Antibody variants against an HNH domain-containing protein

The target is an HNH domain-containing protein from Pseudomonadota.

Target sequence: MSQSFLPPDTPQFRRLWEAQEGLCALCGKPMPASRAEMDHATLWKKWRPTYDHIIALARGGPDHESNLQLAHALCNKRKGMG

Starting antibody Fv: VH: QVQLQESGPGLVKPSETLSLTCTVSGFSMSLYLWHWVRQAPGKGLEWLGVIASDGGAYYNTPFTSRLTISVDTSKNQFSLKLSSVTAADTAVYYCARGLLTSLDHWGQGTLVTVSS VL: EIVLTQSPDFQSVTPKEKVTITCRASQSVYRDLHWYQQKPDQSPKLLIKHANRLQSGIPSRFSGSGSGTDFTLTINSLEAEDAATYYCQQDLNGEATFGQGTKLEIK

Computed backbone of the complex, before any changes:
Amino acid sequence: MSQSFLPPDTPQFRRLWEAQEGLCALCGKPMPASRAEMDHATLWKKWRPTYDHIIALARGGPDHESNLQLAHALCNKRKGMG
Amino acid sequence: QVQLQESGPGLVKPSETLSLTCTVSGFSMSLYLWHWVRQAPGKGLEWLGVIASDGGAYYNTPFTSRLTISVDTSKNQFSLKLSSVTAADTAVYYCARGLLTSLDHWGQGTLVTVSS
Amino acid sequence: EIVLTQSPDFQSVTPKEKVTITCRASQSVYRDLHWYQQKPDQSPKLLIKHANRLQSGIPSRFSGSGSGTDFTLTINSLEAEDAATYYCQQDLNGEATFGQGTKLEIK
């Protein structure tokens, strides 16, 4: 709730984070691990880790945790617009 | 250590169904995507499709009408059925484990020949 | 469909040389580009994942670079055991595709 600016602290998030070495799946640059790593909420909104479906659900991809990766919110949005 | 092993008949008659099973050992299926890839003699690699452990599958477009991939997590297996085969379906068939879009473990491959 | 085009198709190489293989995607695949080695009569083996991350157990003479549409696999000091066919692969749109392959032979 008050942690809406923090990434989920779940086994699923940690698994993906570790497998990706904290790097965005789309651009390959580091993702902030917490809101505290960003100076402004606007920067956090752009660069925070978000879930991305490897095979998009709209294309029939599995709705399953094995079909997830982490990406910057902005990178994920740009992928969806292309 | 993760190991994948393809099994099934090496000879299939034209118009029949090619059926293969991949047995996974040394790891749970639930965290990965499970792929089938084939390679015709002397040719490159061709991706066929993928399945998650919950049964959700996704197929390469040319194969959507002929290909079914299924999974049985109780046996640590996933399977391929390709219907209405022709000589063009003769290939080495590989199963593979997918992690974050890369195929990081592969079976040894099994040759399937489509011949009368 | 995203087409991956490799260059060259074939290269005869001498041990200890630096070898460069390229992969060009028909549209941006960001960093969703992986490299595989396949020796004769063997299954493919993952070398490089996500453009430039070396897979565990792969010798450091292998490296990868690139993003978007242009990618490179480099073998900095070729060894005889590196004679193989090399493939690039992407999976951005849910349909994985492979490049046509680059065959390296010694001599």

Every structure and binding effect described here is a prediction, and nothing has been measured.

Candidate 1. Problem: H:Leu100 rests against the target's Ala19, Gln20 and Gln69. (H: and L: mark the heavy and light chains, each numbered sequentially; target residues have no prefix.) What does H:L100G do? Solution: Predicted affinity falls, and the complex cannot be modelled with confidence. Glycine has no side chain, so it probably leaves this patch uncovered.

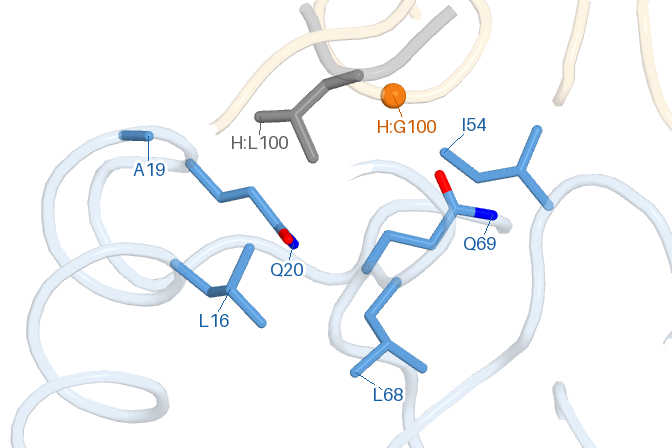
H:L100G beside Ala19, Gln20 and Gln69, with the old side chain in gray, the new in orange and target residues in blue. In every panel, a dashed line is a polar contact in that particular model; the description keeps to bonds found in a majority of the models.

Candidate 2. Problem: H:Asp54 lies against His64, while H:Tyr58 touches Ile55, Arg59 and Gly60 and hydrogen-bonds to Arg59. How do H:D54E and H:Y58F fare together? Solution: The pair ranks worse, with no reliable pose. Losing the tyrosine hydroxyl may cost the hydrogen bond, though the longer glutamate could also be responsible.

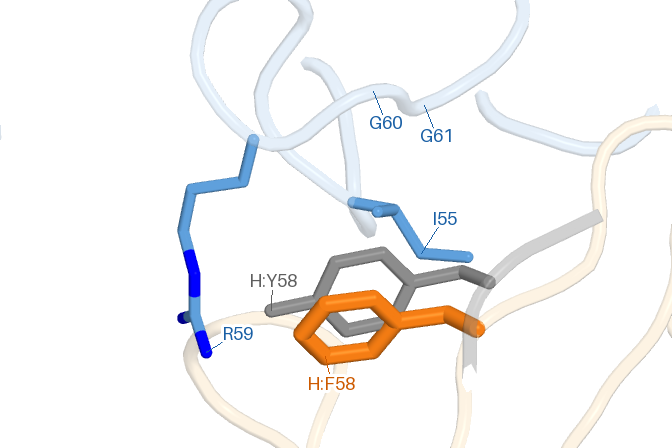
H:Y58F with Ile55, Arg59 and Gly60.

Candidate 3. Problem: H:Ser30, in CDR-H1, only grazes His64, Glu65 and Ser66. What happens with H:S30F? Solution: This candidate is predicted to bind worse. Its pose is uncertain, but a bulky ring may not fit beside this polar loop.

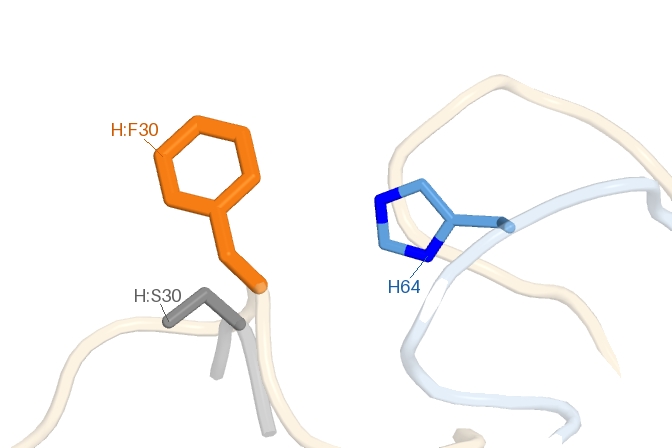
H:S30F near His64.

Candidate 4. Problem: H:Leu33 contacts Ser66 and Asn67, and H:Tyr58 covers Ile55, Arg59 and Gly60. What follows from H:L33N plus H:Y58E? Solution: The predicted effect is negative, so the start remains the running best. No dependable pose emerges. Both mutations trade hydrophobic surface for polar groups, and either could loosen the packing.

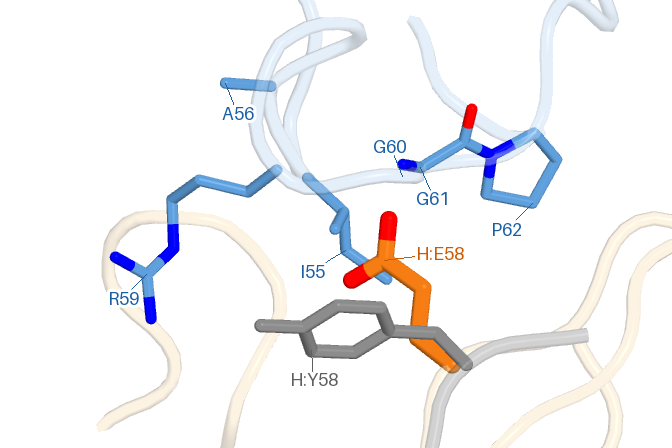
H:Y58E laid onto the earlier design's pose, near Ile55, Arg59 and Gly60.

Candidate 5. Problem: L:Asp91, in CDR-L3, just brushes Ile54. What does L:D91G change? Solution: Predicted affinity rises, making this the running best. The glycine has no lasting target contact, so new contacts do not explain the gain. Removing a charge beside hydrophobic Ile54, or letting the loop relax, may help.

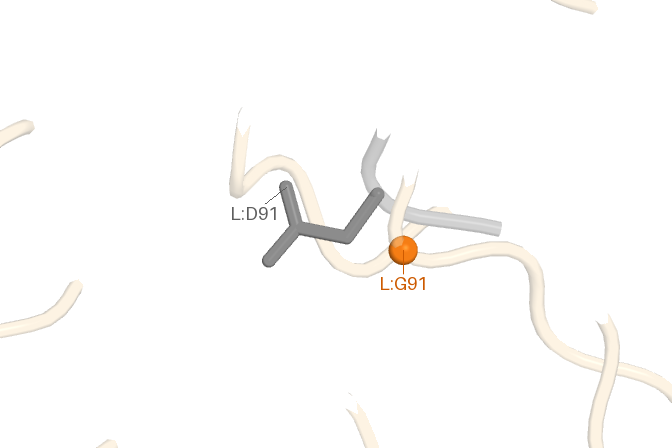
L:D91G, with no target residue close enough to draw.

Candidate 6. Problem: In the running best, L:Arg31 of CDR-L1 leans on Cys27. How does L:R31V compare? Solution: It ranks far better and is carried forward. Valine nestles against Leu26, Cys27 and Gly28, and a backbone hydrogen bond with Leu26, present in the starting design, returns. A compact hydrophobic side chain seems to suit this uncharged loop better than a long, charged one.

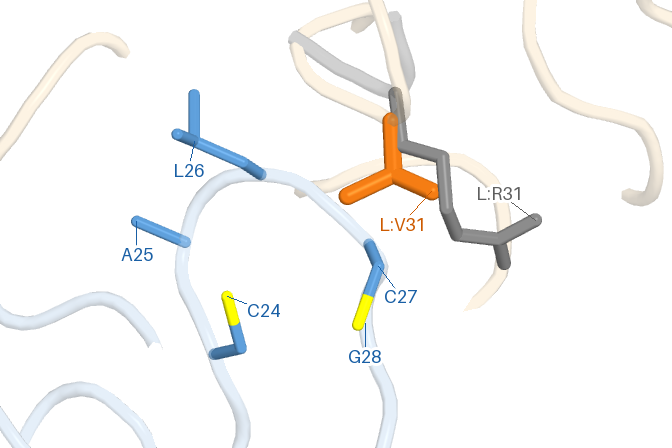
L:R31V with Leu26, Cys27 and Gly28.

Candidate 7. Problem: L:Val31 now sits on Leu26, Cys27 and Gly28. L:Arg53 touches Gln20, forms a salt bridge with Glu21 and hydrogen-bonds to the Ala19 backbone. What do L:V31Y and L:R53Q do? Solution: Predicted affinity is far lower. Tyrosine keeps the backbone bond but stops packing against Leu26, while glutamine loses the arginine's contacts and merely skims Leu23. Either loss could account for the result.

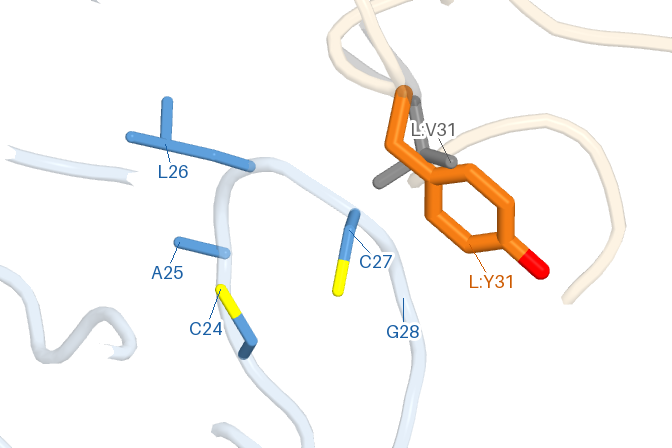
L:V31Y with Leu26, Cys27 and Gly28.

Candidate 8. Problem: H:Leu100, in CDR-H3, spans Ala19, Gln20 and Gln69. What is the effect of H:L100R? Solution: Predicted affinity falls steeply. Arginine leaves those partners for Ile54. Elsewhere, H:Leu31 loses its packing with Arg15, H:Leu33 with Ile54, and L:Arg53 with Gln20. The site apparently cannot house a long, charged side chain, and the disturbance spreads.

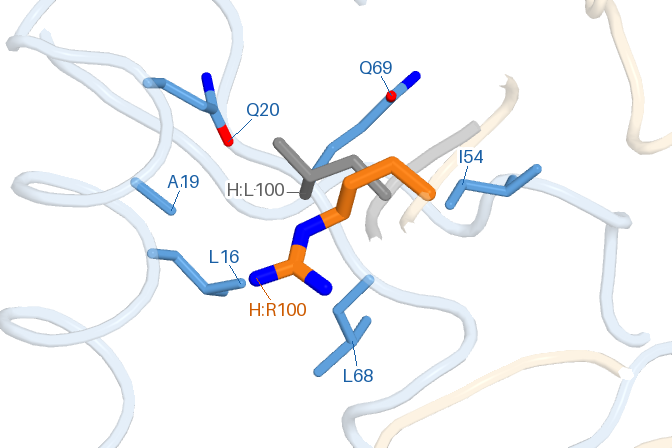
H:L100R among Ala19, Gln20, Ile54 and Gln69.

Candidate 9. Problem: L:Arg53 reaches from CDR-L2 to Ala19, Gln20 and Glu21. How does L:R53T fare alone? Solution: It is predicted to bind worse. Threonine hardly reaches Glu21, and both the salt bridge and the bond to Ala19 disappear. This isolated mutation suggests that arginine's length and charged tip matter.

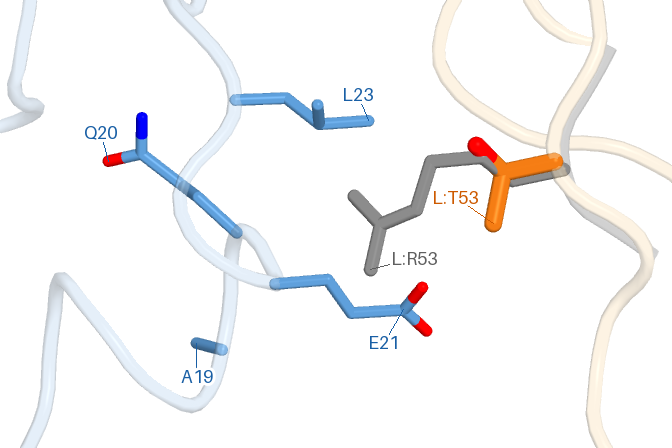
L:R53T with Ala19, Gln20 and Glu21.

Candidate 10. Problem: H:Ser53 hydrogen-bonds to His64, and L:Gly94 shares a backbone hydrogen bond with Ile54. What comes of H:S53H with L:G94W? Solution: The predicted effect is strongly negative, and no trustworthy pose results. Both mutations put rings where small residues approach the target closely, so crowding at either site is plausible.

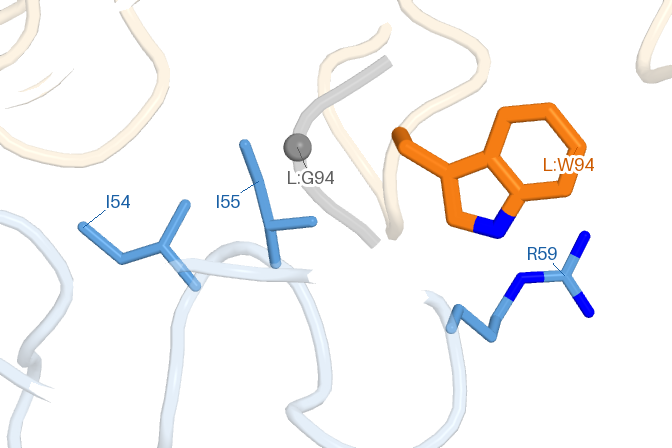
L:G94W near Ile54, Ile55 and Arg59.

Candidate 11. Problem: In CDR-H2, H:Asp54 touches His64, while H:Tyr58 meets Ile55 and hydrogen-bonds to Arg59. What about H:D54Y with H:Y58W? Solution: This candidate ranks worse. The new tyrosine finds no stable partner. Tryptophan spreads over Ile55, Gly60, Gly61 and Pro62 and bonds to the Arg59 backbone, and L:Asn93 gains a hydrogen bond to Arg59. However, H:Leu31, H:Leu33 and H:Ala52 lose their packing against Arg15, Ile54 and Pro62, respectively. The losses may outweigh the larger ring's gains.

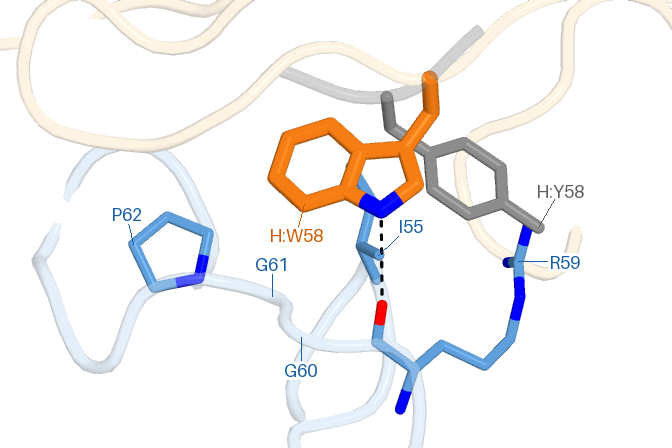
H:Y58W with Ile55, Arg59, Gly60, Gly61 and Pro62.

Candidate 12. Problem: H:Leu100 still contacts Ala19, Gln20 and Gln69. How does H:L100F perform? Solution: Predicted affinity is lower. Phenylalanine keeps those partners and adds Leu16, but L:Arg53 comes away from Gln20. Taken with glycine and arginine, this suggests that the site prefers leucine's size and shape, and that hydrophobicity alone is not enough.

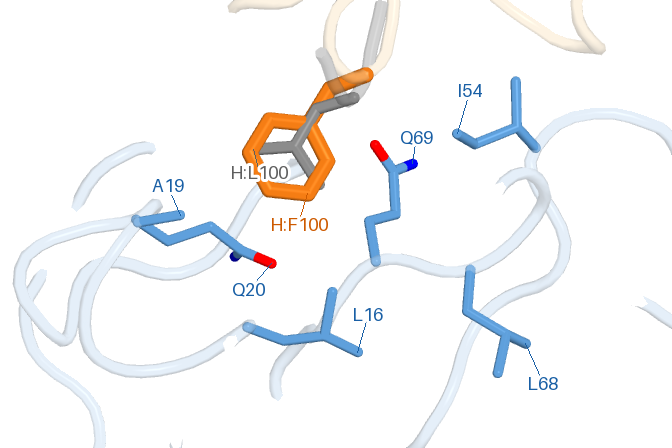
H:L100F among Leu16, Ala19, Gln20 and Gln69.

Candidate 13. Problem: L:Arg53 engages Ala19, Gln20 and Glu21, and L:Gly94 pairs with the Ile54 backbone. What happens with L:R53Y and L:G94F? Solution: The combination is predicted to bind far worse and cannot be placed reliably. Tyrosine cannot form the salt bridge, and phenylalanine may crowd the backbone pairing, but their shares cannot be separated.

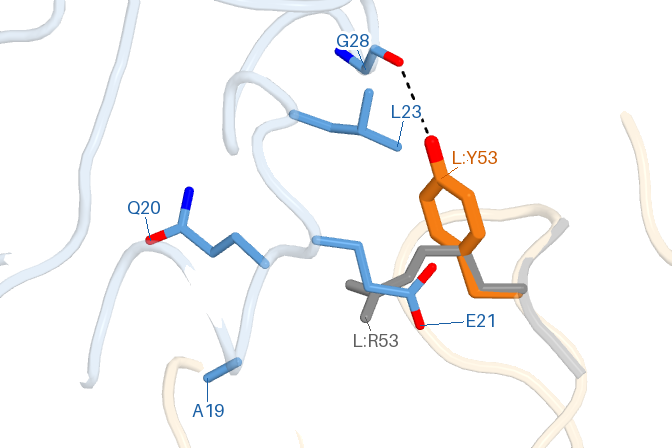
L:R53Y near Ala19, Gln20, Glu21 and Leu23.

Candidate 14. Problem: H:Leu33 lies against Ile54 and Ser66, while L:Arg53 bonds to Ala19 and Glu21. Where do H:L33G and L:R53K lead? Solution: Predicted affinity falls. Glycine scarcely meets Ser66 and lysine only grazes Leu23, although L:Asn93 gains its bond to Arg59. Either mutation may be to blame, but here a positive charge alone does not preserve the salt bridge.

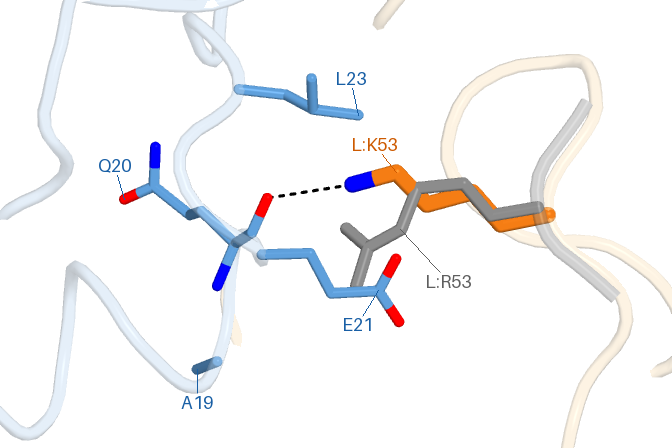
L:R53K near Ala19, Glu21 and Leu23.

Candidate 15. Problem: H:Leu31 rests on Arg15 and hydrogen-bonds to it through its backbone, while L:Ala96 has no consistent target contact. What do H:L31F and L:A96W do? Solution: Predicted affinity is higher, and the pair joins the running best. Phenylalanine contacts Arg15 and Glu65 without the backbone bond, and tryptophan reaches Ile54 and Ile55. L:Asn93 gains its bond to Arg59, while H:Leu33 leaves Ile54. Covering the hydrophobic isoleucines may help, as may setting a ring against Arg15, but neither mutation is tested alone.

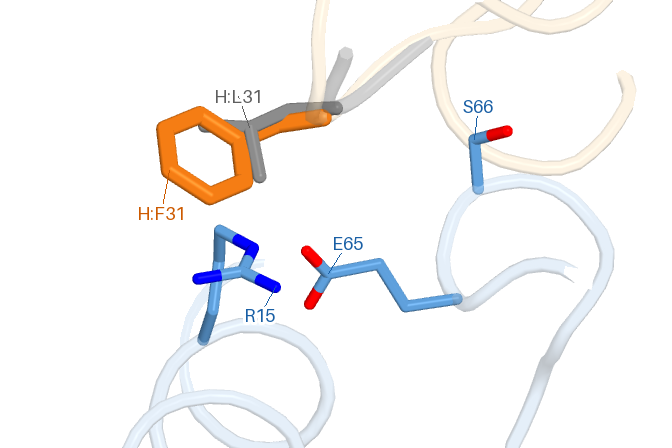
H:L31F with Arg15, Glu65 and Ser66.

The best design overall is candidate 15, which carries L:D91G, L:R31V, H:L31F and L:A96W. It has a confidently modelled interface and is predicted to bind far better than the start.

Final sequence: VH: QVQLQESGPGLVKPSETLSLTCTVSGFSMSFYLWHWVRQAPGKGLEWLGVIASDGGAYYNTPFTSRLTISVDTSKNQFSLKLSSVTAADTAVYYCARGLLTSLDHWGQGTLVTVSS VL: EIVLTQSPDFQSVTPKEKVTITCRASQSVYVDLHWYQQKPDQSPKLLIKHANRLQSGIPSRFSGSGSGTDFTLTINSLEAEDAATYYCQQGLNGEWTFGQGTKLEIK

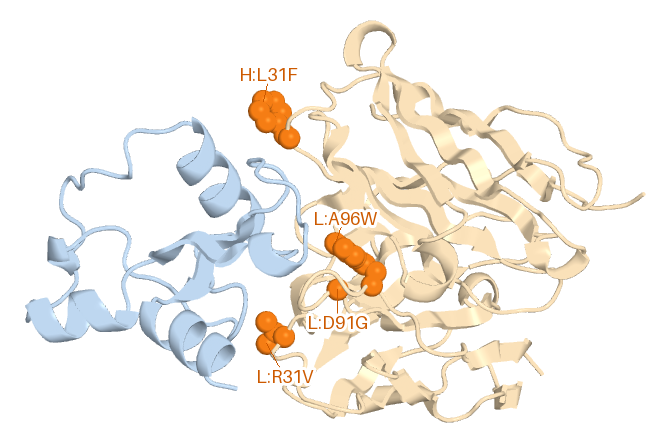
The final complex, with the target in pale blue, the binder in pale orange and side chains that differ from the start as orange spheres.

Against this target, the predictions favor hydrophobic side chains sized to their sites: leucine at H:100 against Ala19, Gln20 and Gln69, and valine at L:31 on the loop from Leu26 to Gly28. They also favor phenylalanine at H:31 by Arg15 together with tryptophan at L:96 over Ile54 and Ile55, and glycine over aspartate at L:91.

Among polar contacts, they favor arginine at L:53, linking Glu21 and the Ala19 backbone. H:Tyr58 at Arg59, H:Ser53 and H:Asp54 at His64, H:Leu33 at Ser66 and L:Gly94 at Ile54 also look worth keeping, though that evidence comes only from paired mutations. The predictions argue against replacing H:Leu100 or L:Arg53, putting a ring at H:30 and, less certainly, adding bulk at H:53 or L:94.